# A minibinder against a SPOR domain-containing protein

The target is a SPOR domain-containing protein from Nocardiaceae.

Target sequence: MTAPTRYQFLIDGEVSDRVKAAFPELSVAPTAGGYTSLYGPVADHSAMRSIMARLDSLGLTVAELRRLPD

Starting binder sequence: SKLRVYPWIGIRDGIVPIQIIIEDKKGVEVINFAAPLKPPKKEKKKVIKTLKELIKLLKKLLPELSKSQREYTEEKIKKLEEVLKEVEKSN

Predicted starting complex, target first:
Amino acid sequence: MTAPTRYQFLIDGEVSDRVKAAFPELSVAPTAGGYTSLYGPVADHSAMRSIMARLDSLGLTVAELRRLPD
Amino acid sequence: SKLRVYPWIGIRDGIVPIQIIIEDKKGVEVINFAAPLKPPKKEKKKVIKTLKELIKLLKKLLPELSKSQREYTEEKIKKLEEVLKEVEKSN
């Protein structure tokens, strides 16, 4: 019984409001330098695969994926 | 009610984009800065000042962080200190 692991996805470019709506479990923070952070809890392997599949189908390029400290 | 800090340091064509996400019970603050490694002469002092301020901010937050958060943030502070040294050595 632990809080889910948090991750940060650094997306190349800006993300639209429609793209943001595709990831209701994540927060969005544009960066300086042309990346956008999508970050938040990822419940399990299935949730991770779902997030990656959505990123892929939306044509988003993931520059970095980082596990965040709990 | 728990303080969480997520510093990120990127790399892009002579630019170091930096994002610090600070989460607490009041909400979320996001600090963004893009540090040129070889800033123009007239901008160098400002870039150094900003990097020093970000490092100082993160160090000030360390005592409030959990062990895992603190270890993560200390690693990022070291990275920022390396960036600062590179900028200080630039022309």
């Amino acid at each position: 019984m632990t809080a889910p692991t948090r991750y940060q996805f650094l997306i190349d470019g800006e993300v639209s409001d429609r793209v943001k709506a595709a990831f209701p479990e994540l927060s969005v923070a544009p960066t300086a330098g042309g990346y956008t952070s999508l970050y938040g809890p990822v419940a399990d392997h299935s949730a991770m695969r779902s997030i990656m599949a959505r990123l892929d189908s939306l044509g988003l390029t993931v520059a970095e994926l980082r596990r965040l400290p709990d | 009610s728990k303080l969480r800090v997520y510093p990120w340091i990127g790399i892009r064509d002579g630019i170091v984009p930096i994002q610090i996400i600070i989460e607490d019970k009041k909400g979320v603050e996001v600090i963004n800065f893009a540090a040129p490694l070889k800033p123009p002469k007239k901008e160098k002092k400002k870039v150094i000042k900003t990097l020093k301020e970000l490092i100082k901010l993160l160090k000030k937050l360390l005592p409030e962080l959990s062990k895992s958060q603190r270890e993560y943030t200390e690693e990022k502070i070291k990275k920022l200190e390396e960036v600062l040294k590179e900028v200080e050595k630039s022309n």

All structures and binding outcomes described here are computed predictions, not measurements.

## The binder's strands against the target's strands

Step 1 makes two changes to the starting binder, K2R and Q19Y. K2 lies in a loop and only grazes target D70. Q19, on strand 2, hydrogen-bonds to the backbone of target A29 and P30 and to target S37, and rests against target T31.

Predicted binding is much weaker, and the variant has no reliable placement on the target. A glutamine amide can both donate and accept hydrogen bonds in a small space, and a bulky tyrosine probably cannot reproduce that arrangement, although K2R may also contribute. The starting design remains the baseline, the best design so far, on which each new step is built.

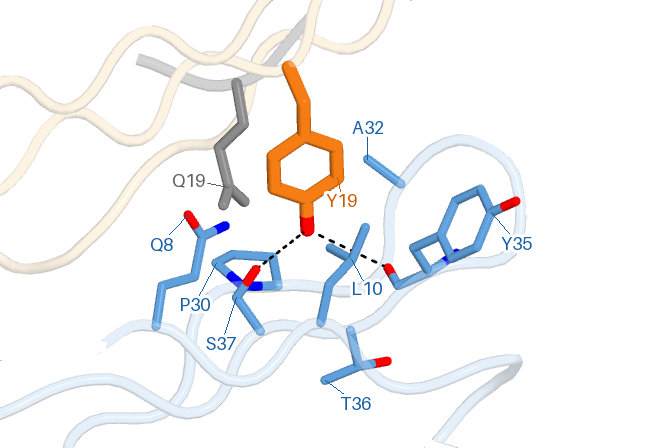
The Q19Y change, with the old side chain in gray, the new one in orange, and target residues including P30, Y35 and S37 in blue. These views use one predicted model apiece and draw its polar contacts as dashes; only those that persist from model to model count as bonds in the text.

Step 2 combines Y6V and V28W. Binder Y6, on strand 1, hydrogen-bonds to target R6 and lies against target L68 and P69, while binder V28, on strand 3, is at the fringe of target Y39.

Predicted affinity falls sharply, no dependable bound structure emerges, and the baseline stays. Valine lacks both the reach and the hydroxyl of tyrosine, and tryptophan may crowd the edge of the interface. Either change could be responsible.

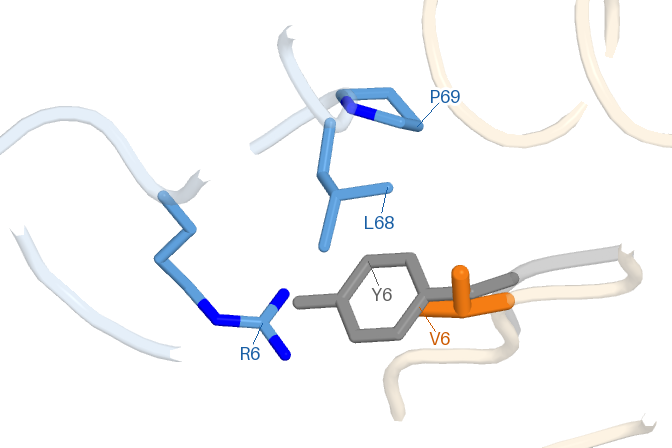
The Y6V change, shown with target R6, L68 and P69.

Step 3 makes the single change A34I on strand 3, where the alanine makes only marginal contact with target A32.

The modelled interface deteriorates greatly, so alanine is retained. I34 touches target G33, and binder I21 and V30 pick up target A29 and P30 respectively. However, binder W8 and Q19 both lose contact with target T31, and Q19 loses its hydrogen bond to the backbone of target A29. The stiff, β-branched side chain seems to shift the binder against this target loop, at the expense of more useful contacts.

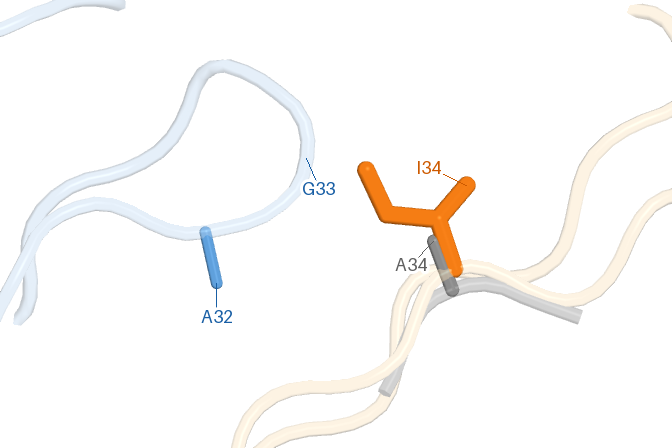
The A34I change beside target A32 and G33.

Step 4 pairs Q19D with S66Y. Binder Q19 supplies the hydrogen bonds to target A29, P30 and S37, whereas binder S66 sits in a loop and scarcely reaches target D70.

Predicted affinity is far lower, with no convincing docked arrangement, and neither change is kept. Aspartate is shorter than glutamine, is charged, and has no side-chain hydrogen to donate, so it plausibly fails to satisfy the same partners. The effect of S66Y cannot be separated out.

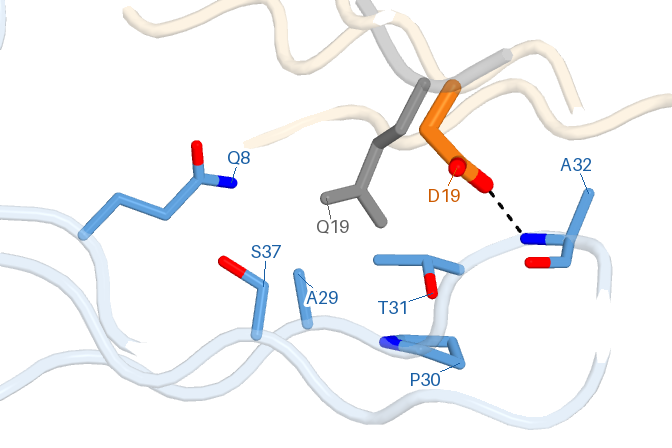
The Q19D change among target residues including A29, P30, T31 and S37.

Step 5 replaces the same glutamine through Q19M and adds S68V. Binder S68, on helix 2, hydrogen-bonds to the backbone of target D70.

Predicted binding is again much weaker, the binder's position is uncertain, and the baseline stands. Methionine is close to glutamine in size but lacks its amide, which suggests that filling the space is not enough. Valine also removes the serine hydroxyl. Each of these replacements of Q19 comes with a second change, but their shared outcome points to the glutamine's hydrogen bonds.

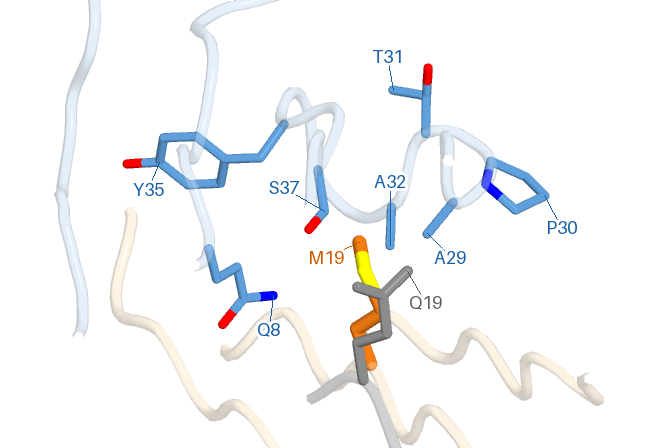
The Q19M change, with nearby target residues including A29, P30, T31 and S37.

Step 6 introduces N32W on strand 3. The asparagine hydrogen-bonds to the backbone of target P30 and sits against target T31.

Predicted affinity falls, and the change is set aside. The tryptophan spreads over target A32, G33 and Y35, and new contacts appear along binder strand 1. Yet the bond to target P30 is gone, binder W8 loses target T31 and Y35, and binder R12 loses its bond to the backbone of target G33. The large ring apparently displaces interactions worth more than those it adds.

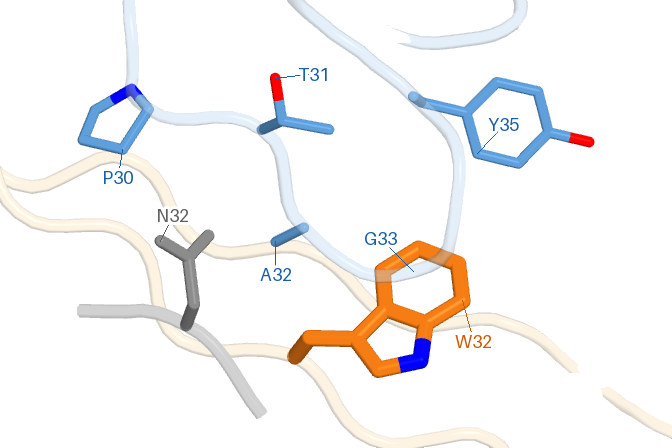
The N32W change, shown with target P30, T31, A32, G33 and Y35.

Step 7 makes the change W8L on strand 1. This tryptophan contacts target L10, T31, Y35 and R66 and hydrogen-bonds to target E64.

Predicted affinity drops steeply, leaving no trustworthy model of the complex, so W8 stays. Because the change is made alone, the loss belongs to this position. Leucine is hydrophobic too, but it offers neither the broad face nor the ring NH of an indole, and this mixed polar and nonpolar site probably uses both.

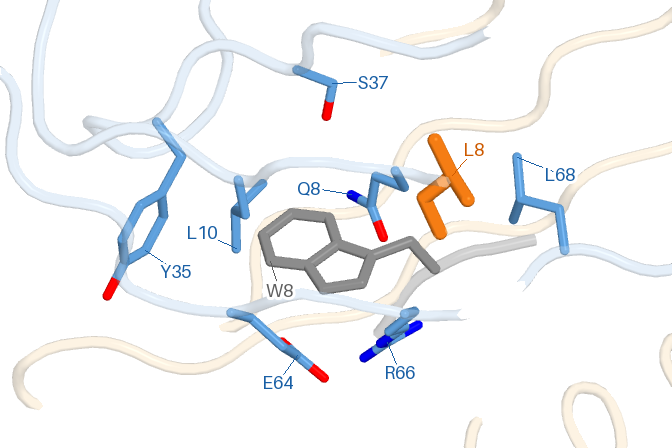
The W8L change among target residues including L10, Y35, E64 and R66.

## Helix 2 and the surface around target R66

Step 8 combines P17I on strand 2 with Y72W on helix 2. Binder P17 only brushes target Y35, and binder Y72 rests on target P69.

Predicted binding is stronger, and this variant becomes the baseline. I17 lies against target G33 and Y35, while W72 covers target R66 and L68 as well as P69. Binder R12 also gains a hydrogen bond to target Y35, and binder A34 settles against target A32. Both new side chains plausibly bury more surface, so neither can take the credit alone.

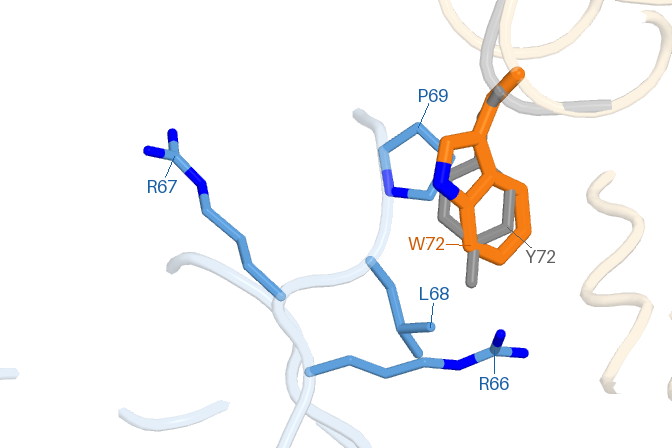
The Y72W change beside target R66, R67, L68 and P69.

Step 9 makes the changes E64K and W72F. Binder E64, on helix 1, has no persistent contact with the target, and binder W72 touches target R66, L68 and P69.

Predicted affinity rises, and both changes are carried forward. F72 keeps target R66 and P69 but gives up L68, and binder K64 has no lasting target contact either. A hydrogen bond to the backbone of target D70 passes from binder S66 to binder Q69. These contacts do not clearly explain the gain. The smaller ring may fit more easily, or the lysine may act through overall charge or the binder's own fold.

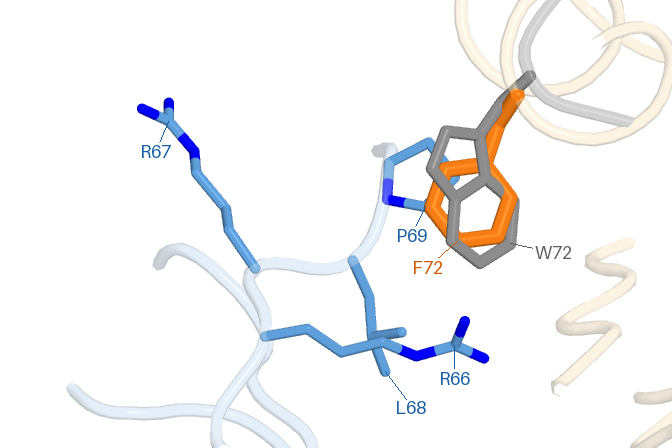
The W72F change, shown with target R66, R67, L68 and P69.

Step 10 reverses a charge on helix 2 with K76D. The lysine lies close to target R66, which is also positive.

Predicted affinity is essentially unchanged, and the baseline keeps its lysine. D76 forms a salt bridge with target R66, and binder F72 gains contact with target L68. The attraction may be offset by the cost of removing water from the charged groups, or by aspartate's poor fit to a helix.

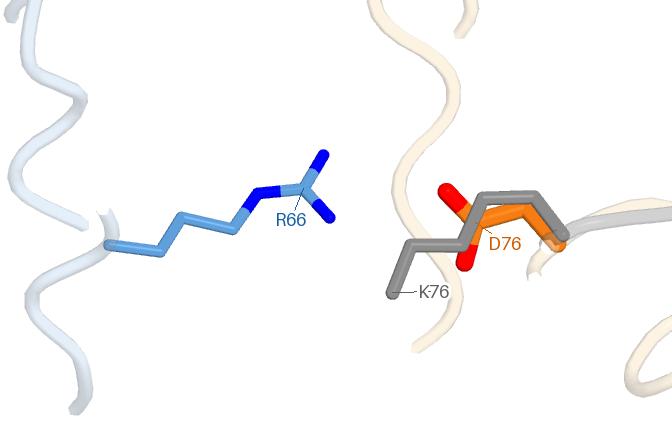
The K76D change next to target R66.

## The binder's sheet and its edges

Step 11 introduces P7Y on strand 1, where the proline's backbone hydrogen-bonds to target R66.

The modelled interface deteriorates severely, and the change is dropped. Y7 only skims target Q8 and R66, without the backbone bond. Binder Y6 leaves target P69 and leans on target R6 and Y39, binder W8 loses target R66, and binder R12 loses its salt bridge to target D12. Proline restricts the backbone, and it may hold this strand in the shape that presents Y6 and W8 to the target.

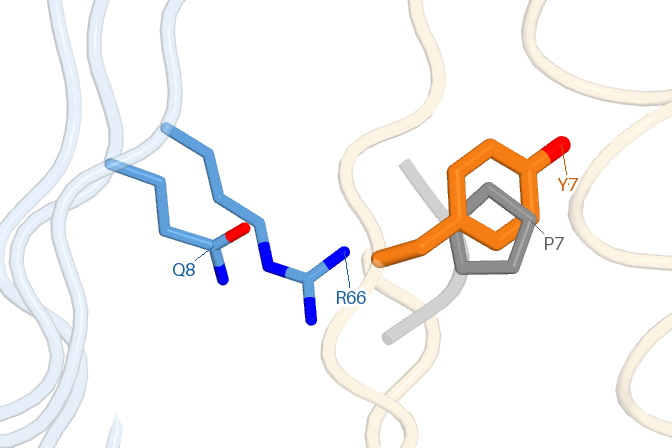
The P7Y change beside target Q8 and R66.

Step 12 makes two changes on strand 2, I21N and E23Q. Binder I21 rests against target Y39, and binder E23 forms a salt bridge with target R6.

Predicted binding is far weaker, with no reliable bound orientation, and the baseline holds. One change puts a polar amide where a hydrocarbon met an aromatic ring, and the other removes the charge that paired with an arginine. Either loss, or both, could account for the result.

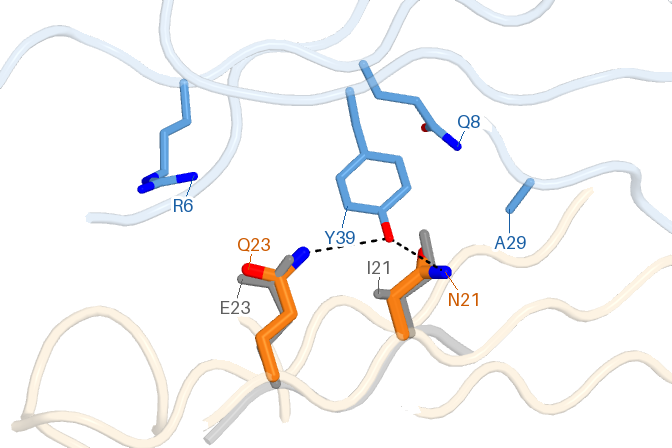
The I21N and E23Q changes, shown with target R6, Q8, A29 and Y39.

Step 13 combines W8L with F72Y. In the current baseline, binder W8 contacts target L10, Y35, E64 and R66 and hydrogen-bonds to that glutamate. Binder F72 lies against target R66 and P69.

Predicted affinity is much lower, so both changes are discarded. L8 reaches only target Q8, and Y72 only target P69. Binder P7 loses its backbone bond to target R66, although binder N32 gains target A32. Step 7 suggests that removing the tryptophan is enough to explain this, leaving the effect of F72Y uncertain.

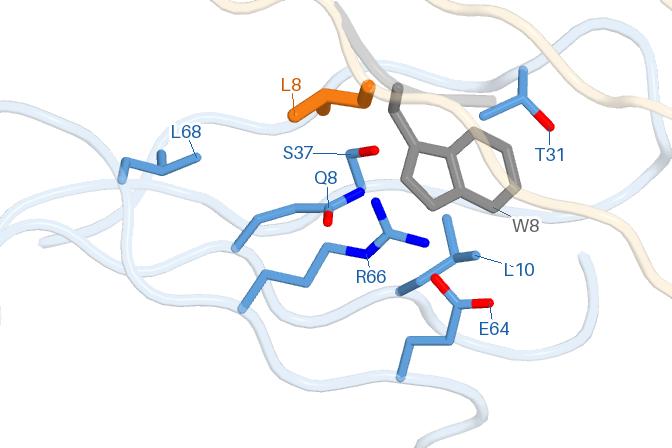
The W8L change among target residues including Q8, L10, E64 and R66.

Step 14 places two lysines on strand 3 through E29K and A34K. Binder E29 has no stable target contact, and binder A34 touches target A32.

Predicted binding stays about level, and the baseline is unchanged. K29 remains clear of the target, while K34 keeps the contact with target A32. Binder R12 loses its salt bridge to target D12, which hints that this bridge is dispensable, unless the new lysines compensate for it.

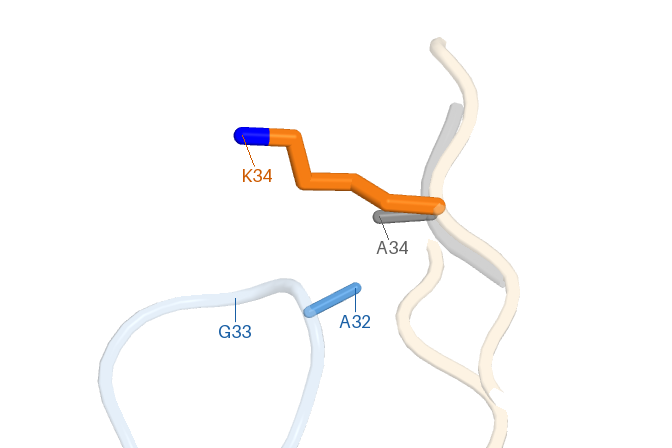
The A34K change beside target A32 and G33.

## The flanks near target R66 and Y35

Step 15 makes the single change K76H, replacing the helix 2 lysine that sits near the like charge of target R66.

The modelled interface improves, and H76 joins the baseline. The histidine hydrogen-bonds to target R66. Being mostly neutral, it can accept that bond while easing the repulsion. Relief of repulsion is unlikely to be the whole reason, since aspartate brings no gain in step 10. Histidine may have a more suitable reach, or pay less to shed its water.

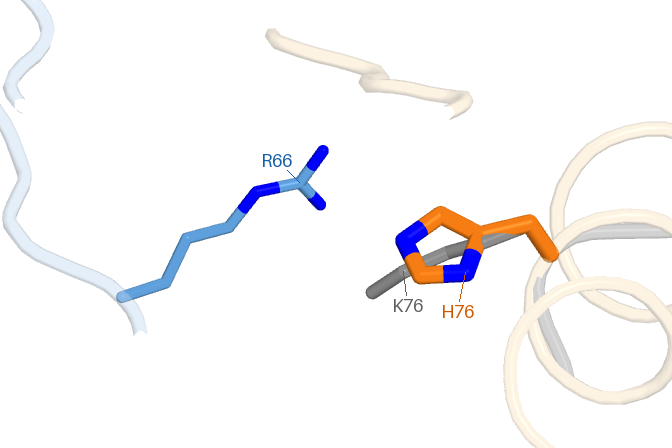
The K76H change next to target R66.

Step 16 tests A34K alone, at the strand 3 alanine that touches target A32.

Predicted affinity hardly moves, and alanine stays. K34 keeps the same target contact, while binder R12 no longer rests against target Y35. Size alone therefore seems not to explain step 3: a flexible lysine can probably bend away where isoleucine, branched near the backbone, cannot. The baselines differ, however, so the comparison is tentative.

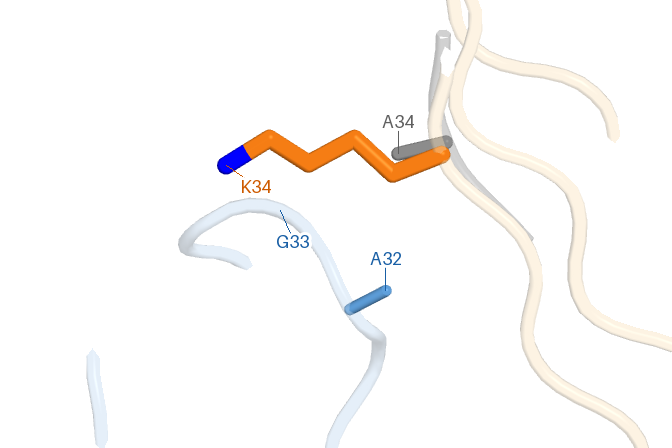
The A34K change, shown with target A32 and G33.

Step 17 pairs R4E on strand 1 with F72Q on helix 2. Binder R4 lies near the like charge of target R6, and binder F72 covers target R66 and P69.

Predicted binding becomes much weaker, and neither change is adopted. E4 forms a salt bridge with target R6, which binder Y6 now leans on as well. However, Q72 retains only target P69, binder H76 loses its bond to target R66, and a bond to the backbone of target D70 moves from binder Q69 to binder S68. Losing the aromatic ring probably outweighs the new charge pair, though R4E is not tested alone.

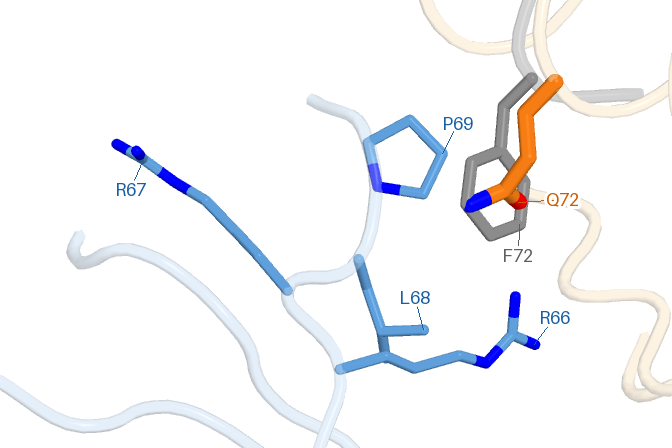
The F72Q change beside target R66, R67, L68 and P69.

Step 18 combines R12F and H76Q. Binder R12, on strand 1, forms a salt bridge with target D12 and both touches and hydrogen-bonds to target Y35. Binder H76 hydrogen-bonds to target R66.

Predicted affinity is lower, and the baseline is retained. F12 still lies against target Y35 but makes no polar bonds, and Q76 hardly reaches target R66. Binder W8 loses target Y35, while binder N32 gains target A32. The lost polar contacts are a likely cause, but the cost cannot be divided between the two changes.

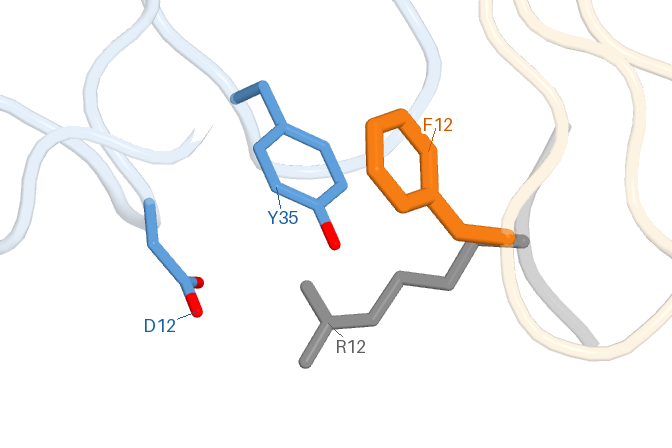
The R12F change, shown with target D12 and Y35.

## The whole interface

The best design overall is the baseline set in step 15. It differs from the start by P17I, E64K, Y72F and K76H, and its predicted binding is much stronger.

Final binder sequence: SKLRVYPWIGIRDGIVIIQIIIEDKKGVEVINFAAPLKPPKKEKKKVIKTLKELIKLLKKLLPKLSKSQREFTEEHIKKLEEVLKEVEKSN

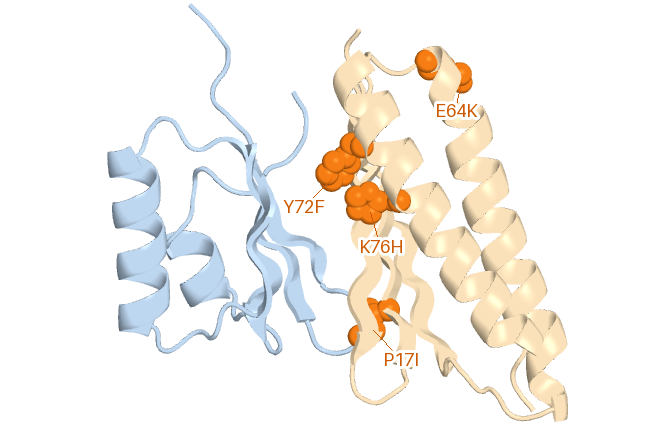
The final complex, with the target in pale blue, the binder in pale orange, and side chains that differ from the start as orange spheres.

The predictions favor a binder anchored by tryptophan at position 8, spanning target L10, Y35 and R66 and bonding to target E64, with proline beside it at position 7. They also prefer asparagine to tryptophan at position 32, against the backbone of target P30. Paired changes give less direct support for glutamine's amide at position 19, tyrosine at 6, a hydrophobic side chain at 21 against target Y39, an acid at 23 facing target R6, and arginine at 12.

Around this core, the favored binder has isoleucine at position 17 against target G33 and Y35, and an aromatic ring such as phenylalanine at 72 over target R66 and P69, both again inferred from paired changes. Histidine at 76, bonding to target R66, raises predicted affinity on its own.

The predictions argue against shrinking binder W8, replacing P7 or Q19, and crowding the target's T31 to G33 loop with rigid bulk. They also give no reason to count on a new salt bridge, or on extra contacts that disturb the existing ones.